Student: What is the target, and where does the binder sit?

Tutor: It is a polyketide cyclase from Actinomycetes. The site spans helices, strands and loops, and mixes aromatic side chains with many acidic ones.

Student: The target sequence is: MSADVTATGRREIRDGVAHVVLERTFAAPIDAVWAAITEPSRLERWIGTWAGDPADGVVEFRMTAEGEDVESERFSILECDPPRRLVVESASPGGDGVDDVWRLELDLAETDGTTTLTFAQGLPRPDSAENVGPGWEYYLDRLVAAEAGRGVAGVEWDAYHPALASSYEAMFRD

The starting minibinder, 63 residues long, is: MLSEEERNRLMKELVYEIYALEREKKRKNGSAEYFPPRVARAFQSGDIEALARLVRKIEKEIQ

Structure prediction before any mutation:
Amino acid sequence: MSADVTATGRREIRDGVAHVVLERTFAAPIDAVWAAITEPSRLERWIGTWAGDPADGVVEFRMTAEGEDVESERFSILECDPPRRLVVESASPGGDGVDDVWRLELDLAETDGTTTLTFAQGLPRPDSAENVGPGWEYYLDRLVAAEAGRGVAGVEWDAYHPALASSYEAMFRD
Amino acid sequence: MLSEEERNRLMKELVYEIYALEREKKRKNGSAEYFPPRVARAFQSGDIEALARLVRKIEKEIQ
């Protein structure tokens, strides 16, 4: 039963670039949420895993949630301030000859045993929001489910697209 | 030569077809794969061929 998913994200302009911003809360201490977004085995519960040595400033990430044919991507670690802030970036050649950049900013803050994650991704092409927004709604709901001990099977992509696509398109049209 | 607007419309159509085919695959085969980031990356980069390849891949999996 997934008919009631609604858009939770918002548009923010940062340094002249539109960003999709989403928040989720956890009844958990900040260190537990930090582990869920940074440790390879914890991350794999909801999105994927990584290998390599973070001290090198780069890791190899695989989105194992998408199945066995997933290629490794290099993610540069631009900021890492445990347990509060992680900024990572992947850049690759785009189909039109322009680099495809995914810069992801994650911030954690804890108050009274509740941790809030704020996720932001810059969208140099704002029309990408109709796909990026629902995608992160889906994956962040998987994170919440995994950390609640429910597993991720109950989070179904069919509830997010096309249901949320028009909301994100409208949000970023201007 | 496709205008930017025509190109964007074609990409949207391919995304919607990808997910419609995944829903059909789920009905017929009992399960489906999820490609949200792969689809989002192809759309953001303007890579129509990547989207078309996904359509073809899913079609083969249903049959």

Tutor: Its first two helices and the loop between them face the target. All structures and outcomes here are predicted rather than measured. Each mutant is made from, and compared with, the best design so far, called the template.

Student: What should I expect from K26H/D47N?

Tutor: Expect weaker binding. Binder Lys26 forms salt bridges with target Glu156 and Asp158, while binder Asp47 has no stable contact. The mutant cannot be placed reliably, but a shorter, mostly neutral histidine probably gives up those bridges.

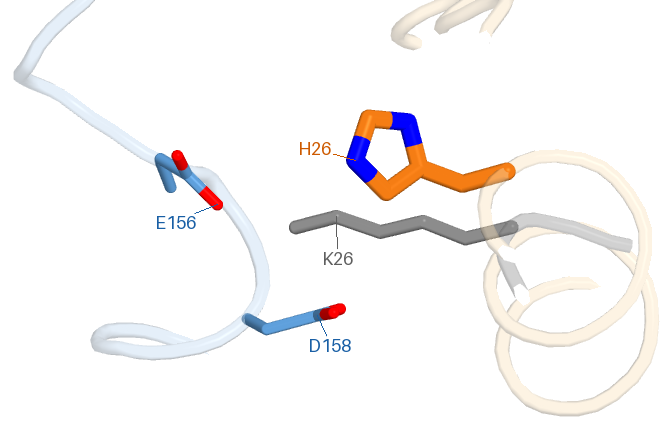
K26H beside target Glu156 and Asp158, with the old side chain gray, the new orange and target residues blue. Only one of the repeated predictions is pictured each time, with dashes for its possible hydrogen bonds; the discussion ignores those that don't recur across predictions.

Student: Is R23F/F43V a better binder than the template?

Tutor: No, it is predicted to be far poorer. Binder Arg23 rests against target Asp158, and binder Phe43 against target Asp127, Ser128 and Asn131. No dependable pose emerges; losing either the positive charge or the broad ring could be responsible.

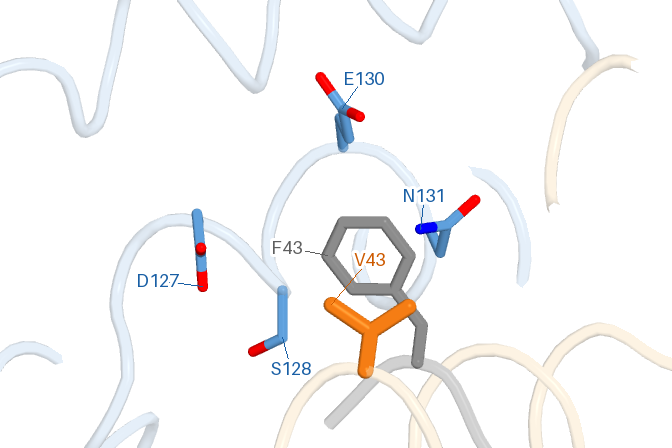
F43V with target Asp127, Ser128, Glu130 and Asn131.

Student: With Q44R/S45T, would binding stay the same?

Tutor: No, predicted binding falls sharply. Binder Gln44 hydrogen-bonds to target Asp100, Arg125 and the Val101 backbone, and binder Ser45 makes a backbone hydrogen bond with target Gly95. Larger side chains may disrupt this network, although the mutant's placement is uncertain.

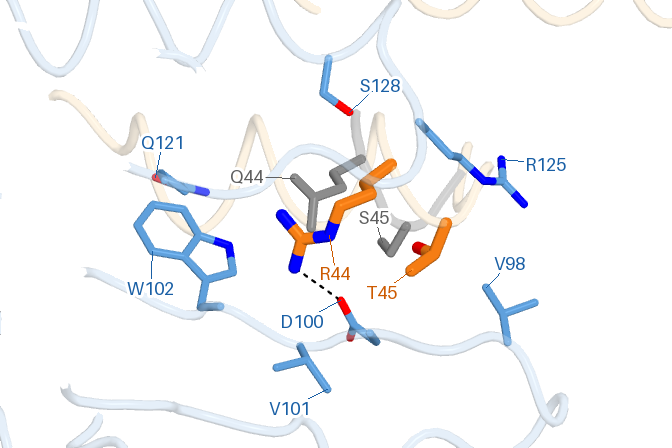
Q44R/S45T near target Asp100, Val101, Trp102 and Arg125.

Student: Does K12Y/A40W weaken or strengthen binding?

Tutor: It greatly weakens predicted binding, leaving no convincing pose. Binder Lys12 pairs with target Glu130 and Glu169, and the small binder Ala40 sits against target Trp102 and Asn131. Tyrosine removes the charge and tryptophan may not fit, but their effects cannot be separated.

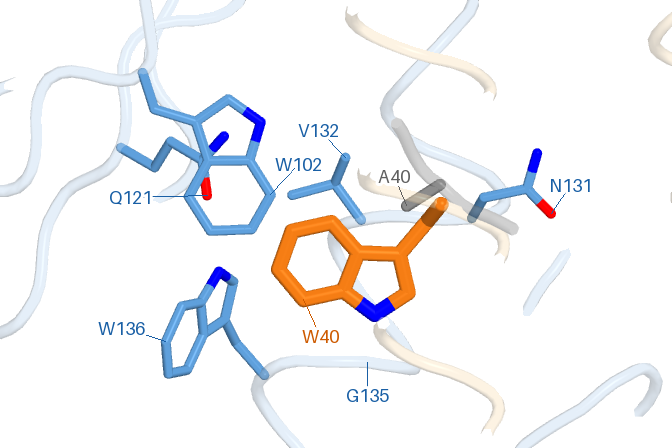
A40W among target Trp102, Asn131, Val132 and Trp136.

Student: What would you expect from Y19F/R38M?

Tutor: Expect weaker binding. Like the tyrosine, binder Phe19 lies against target Trp157 and His161, but Met38 lacks Arg38's backbone hydrogen bond to target Glu66. Binder Lys12 also loses its bridge to target Glu130. These losses may outweigh a new hydrogen bond from binder Arg23 to the target's His161 backbone.

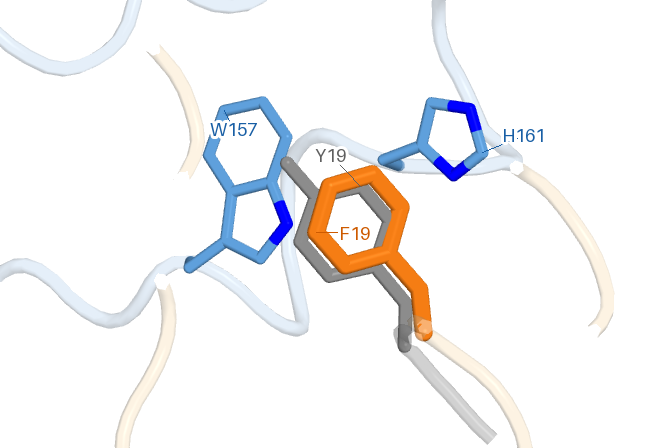
Y19F with target Trp157 and His161.

Student: Does N8A/Y34F make a better binder?

Tutor: No, a poorer one, as modelled. Binder Asn8's hydrogen bond to target Asp127 disappears. In the binder's loop, Tyr34 leans on target Trp157, whereas Phe34 only grazes target Glu66. Either loss could matter, even though binder Arg23 gains a salt bridge to target Asp158.

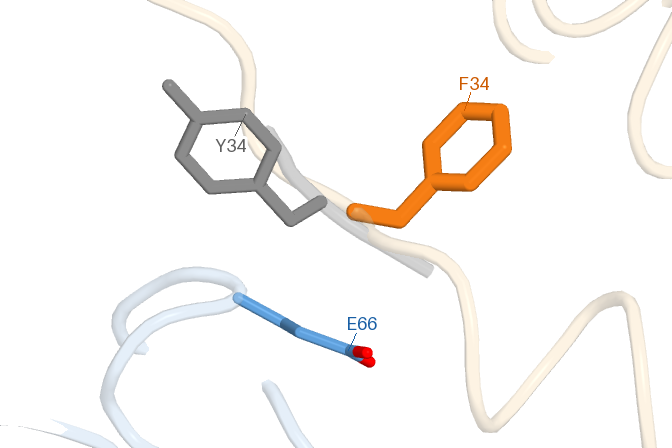
Y34F near target Glu66, with the old binder laid onto the new pose.

Student: If N8Y/S45A were the only difference, would binding be unchanged?

Tutor: No, it is predicted to increase, and this becomes the template. Where Asn8 offers a hydrogen bond, binder Tyr8 lies across target Asp127 and Glu130 and hydrogen-bonds to the latter. Binder Ala45 touches the target only lightly here, without serine's backbone bond to target Gly95. The ring's added surface may help, but neither substitution is tried alone.

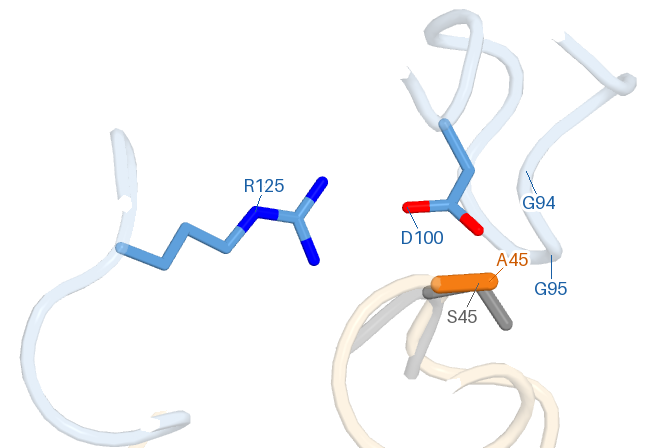
S45A with target Gly94, Gly95, Asp100 and Arg125.

Student: Does Y19W strengthen binding or weaken it?

Tutor: It weakens it in the prediction. The larger ring meets the same target residues, Trp157 and His161, while target Glu66 trades contact with binder Pro37 for binder Phe35. The contacts don't clearly explain the decline.

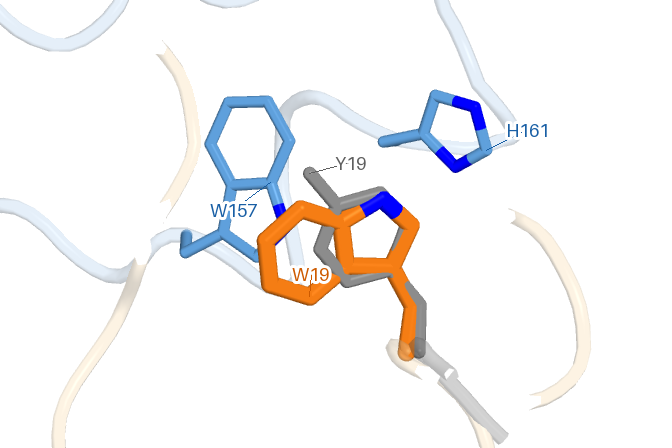
Y19W against target Trp157 and His161.

Student: What should I expect from E33D/F35V?

Tutor: Expect stronger binding, so both substitutions join the template. In the binder's loop, Glu33 and Phe35 merely brush target Glu66. Afterwards Asp33 has no lasting contact, while Val35 settles against that glutamate. A compact side chain may fit better there, though the credit belongs to the pair.

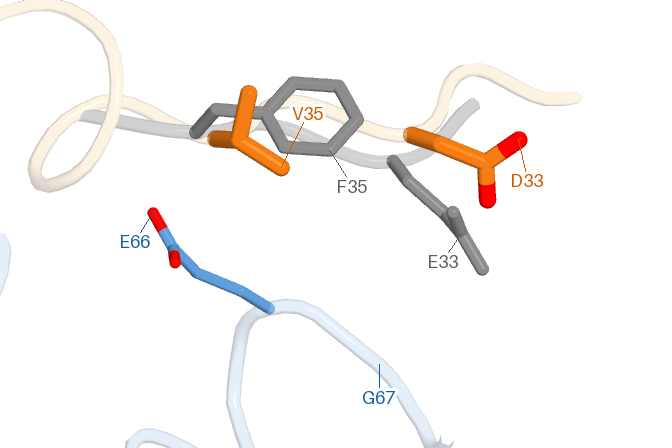
E33D/F35V near target Glu66 and Gly67.

Student: Is Y34S/F43H better than this template?

Tutor: No, its computed binding is much poorer. Binder Tyr34 now touches target Trp157 and hydrogen-bonds to Asp158; serine does neither. Binder His43 stays on target Ser128 and Asn131 but exchanges Asp127 for Glu130. Despite gains elsewhere, binder Pro37, Arg38 and Ala40 all lose contacts, suggesting that the second helix sits less well.

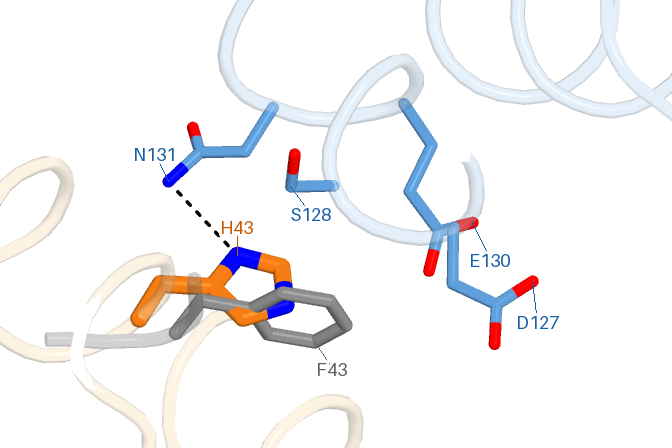
F43H with target Asp127, Ser128, Glu130 and Asn131.

Student: Would binding remain the same with K26H/V35N?

Tutor: No, it is expected to decrease. Binder His26 loses lysine's salt bridges to target Glu156 and Asp158, and binder Asn35 hardly reaches target Glu66, where valine rests. Both mutants containing His26 fare worse, which fits a need for positive charge without proving it.

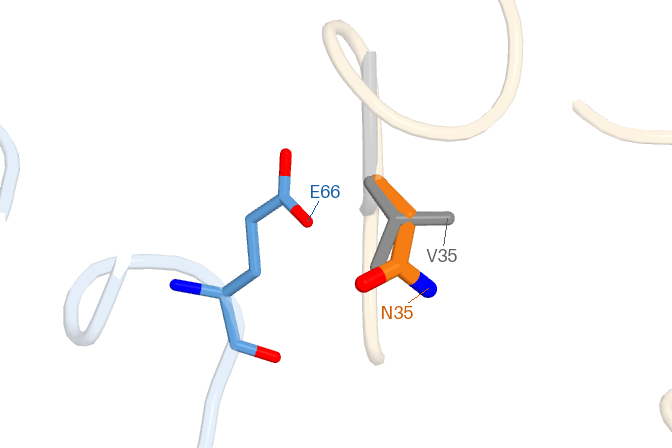
V35N beside target Glu66.

Student: Does K26L/A45E weaken or strengthen binding?

Tutor: It weakens modelled binding severely, and no trustworthy pose remains. Leucine cannot form binder Lys26's salt bridges. Binder Ala45 lies against target Asp100 in this template, so a glutamate there may also be repelled.

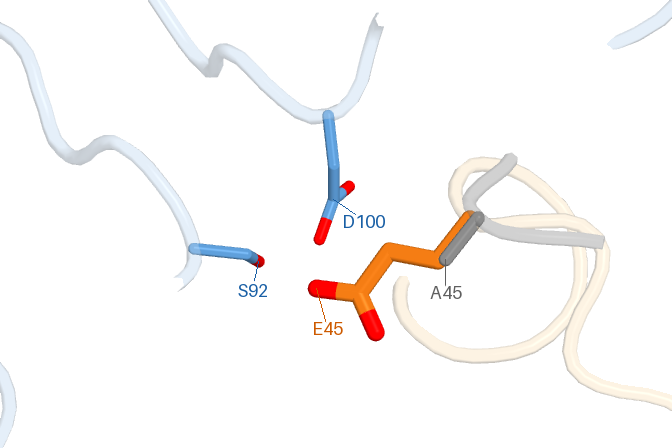
A45E near target Ser92 and Asp100, with the mutant laid onto the earlier design's pose.

Student: What would you expect from V15K/A45R?

Tutor: Expect much weaker binding. Binder Val15 only skims target Asn131 and His161, and binder Ala45 adjoins target Asp100. Arginine might seem to suit that acid, but either long side chain could crowd the interface. With the pose unresolved, that remains a guess.

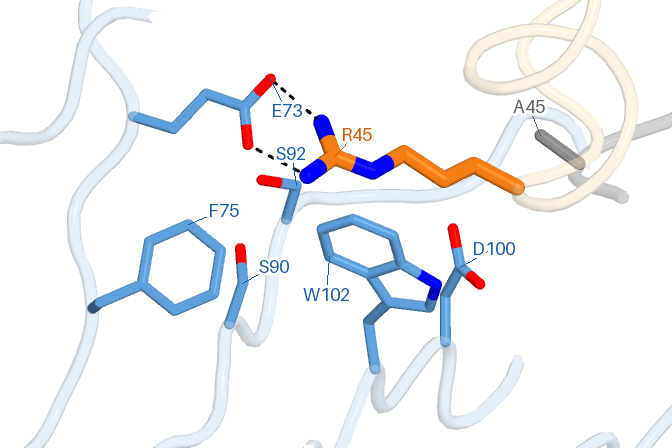
A45R among target Glu73, Phe75, Asp100 and Trp102.

Student: Is the K12Y/Q44H version a better binder?

Tutor: No, it is predicted to be far poorer, with no reliable placement. Tyrosine cannot replace binder Lys12's charge pairing with target Glu130 and Glu169. Histidine may also miss the hydrogen bond that binder Gln44 makes to the target's Val101 backbone.

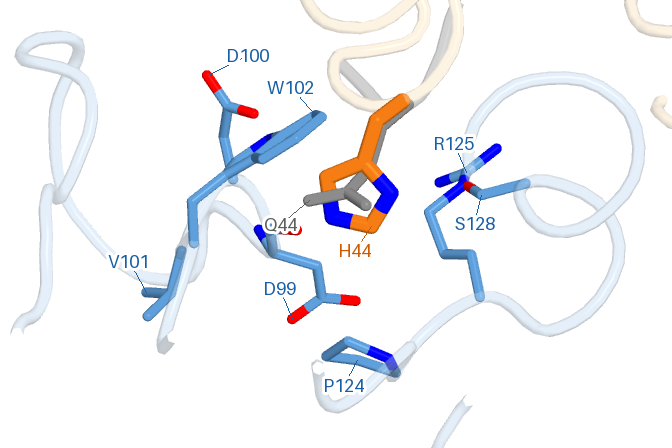
Q44H near target Asp100, Val101, Trp102 and Ser128, with the mutant laid onto the earlier design's pose.

Student: With R41W alone, would binding hold steady?

Tutor: No, computed binding drops steeply. Binder Arg41 both lies against target Trp102 and forms a salt bridge with Glu73. Tryptophan touches target Trp102, Ser92 and Pro93, but the bridge goes, as does binder Ala45's contact with target Asp100. Extra ring surface apparently cannot replace the charge pair.

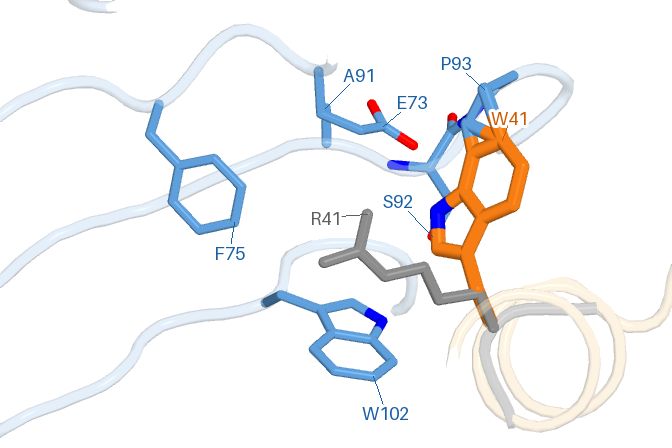
R41W with target Glu73, Ser92, Pro93 and Trp102.

Student: Does Y19W/K26R strengthen or weaken binding?

Tutor: It weakens predicted binding greatly. Binder Trp19 still meets target Trp157 and His161, and binder Arg26 keeps the bridges to target Glu156 and Asp158, though binder Arg38 loses its backbone bond to target Glu66. Y19W is unfavorable alone, but these contacts hardly explain so large a drop.

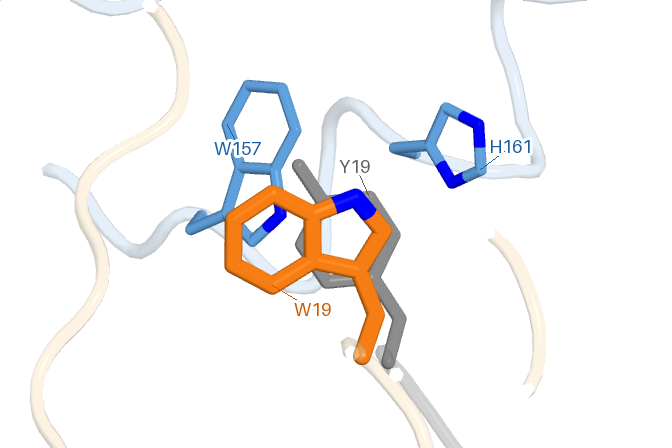
Y19W beside target Trp157 and His161.

Student: What should I expect from P37M?

Tutor: Expect much stronger binding, making this the template. Near the start of the binder's second helix, Pro37 touches target Met63, Glu66 and Tyr139. Methionine keeps Met63 and Tyr139, reaches target Trp102, Gly135 and Trp136, and makes a backbone hydrogen bond to Glu66. Binder Ala40 also gains contact with target Val132. The longer side chain probably fills a hydrophobic pocket, and replacing proline frees a backbone NH for bonding.

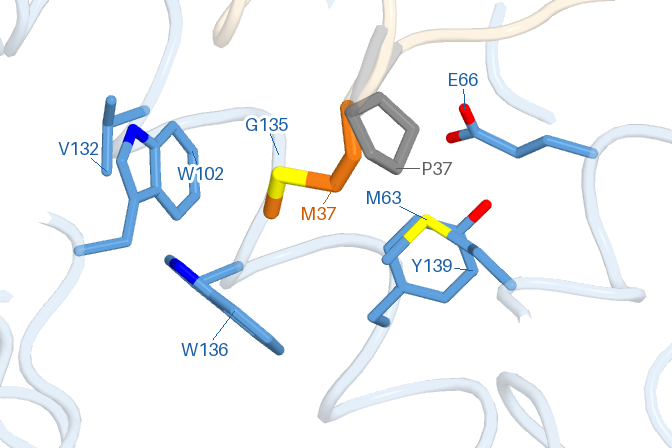
P37M among target Met63, Glu66, Trp102, Gly135, Trp136 and Tyr139.

Student: Is K12L/M37L better than that?

Tutor: No, they are predicted to be on par, so the template stays. Binder Leu37 reproduces methionine's contacts, suggesting that the pocket accepts either. Binder Leu12 loses the bridges to target Glu130 and Glu169, while binder Arg23 gains one to target Asp158. Lys12's charge may be dispensable, or the changes may offset each other.

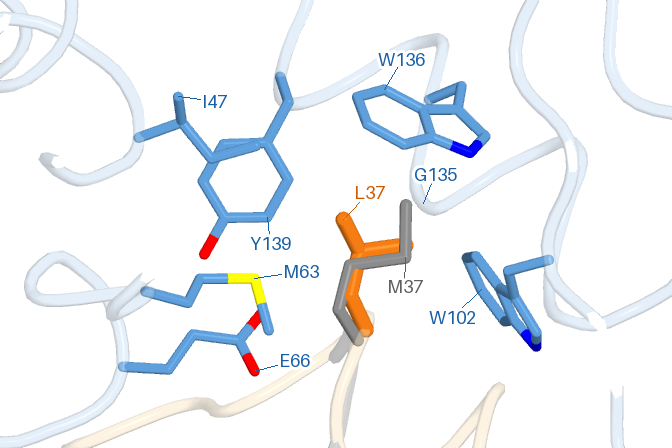
M37L among target Met63, Glu66, Trp102, Trp136 and Tyr139.

Student: Which design is best overall?

Tutor: The one carrying N8Y/E33D/F35V/P37M/S45A, which has a confidently modelled interface and is predicted to bind far better than the start. Its sequence is: MLSEEERYRLMKELVYEIYALEREKKRKNGSADYVPMRVARAFQAGDIEALARLVRKIEKEIQ

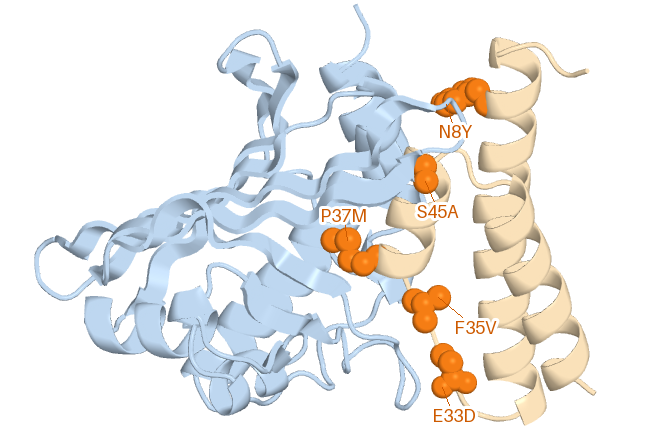
The final complex, with the target pale blue, the binder pale orange and side chains that differ from the start as orange spheres.

Student: So what does this target want from a binder?

Tutor: Most clearly, the predictions favor a flexible hydrophobic side chain at binder position 37, methionine or probably leucine, reaching target Trp102 and Trp136. They also favor binder Arg41 paired with target Glu73, and tyrosine over tryptophan at binder position 19.

Evidence from paired substitutions is less certain. On the binder's second helix, it supports small residues at 40 and 45, the ring of Phe43 and hydrogen bonding by Gln44. On the first helix and loop, it supports Tyr8 against target Glu130, Lys26 beside target Glu156 and Asp158, Tyr34 on target Trp157 and compact Val35 against target Glu66.

The predictions argue against removing the binder's charges at 26 or 41, placing bulky or charged residues at 40 or 45, and assuming that a larger ring makes a better contact.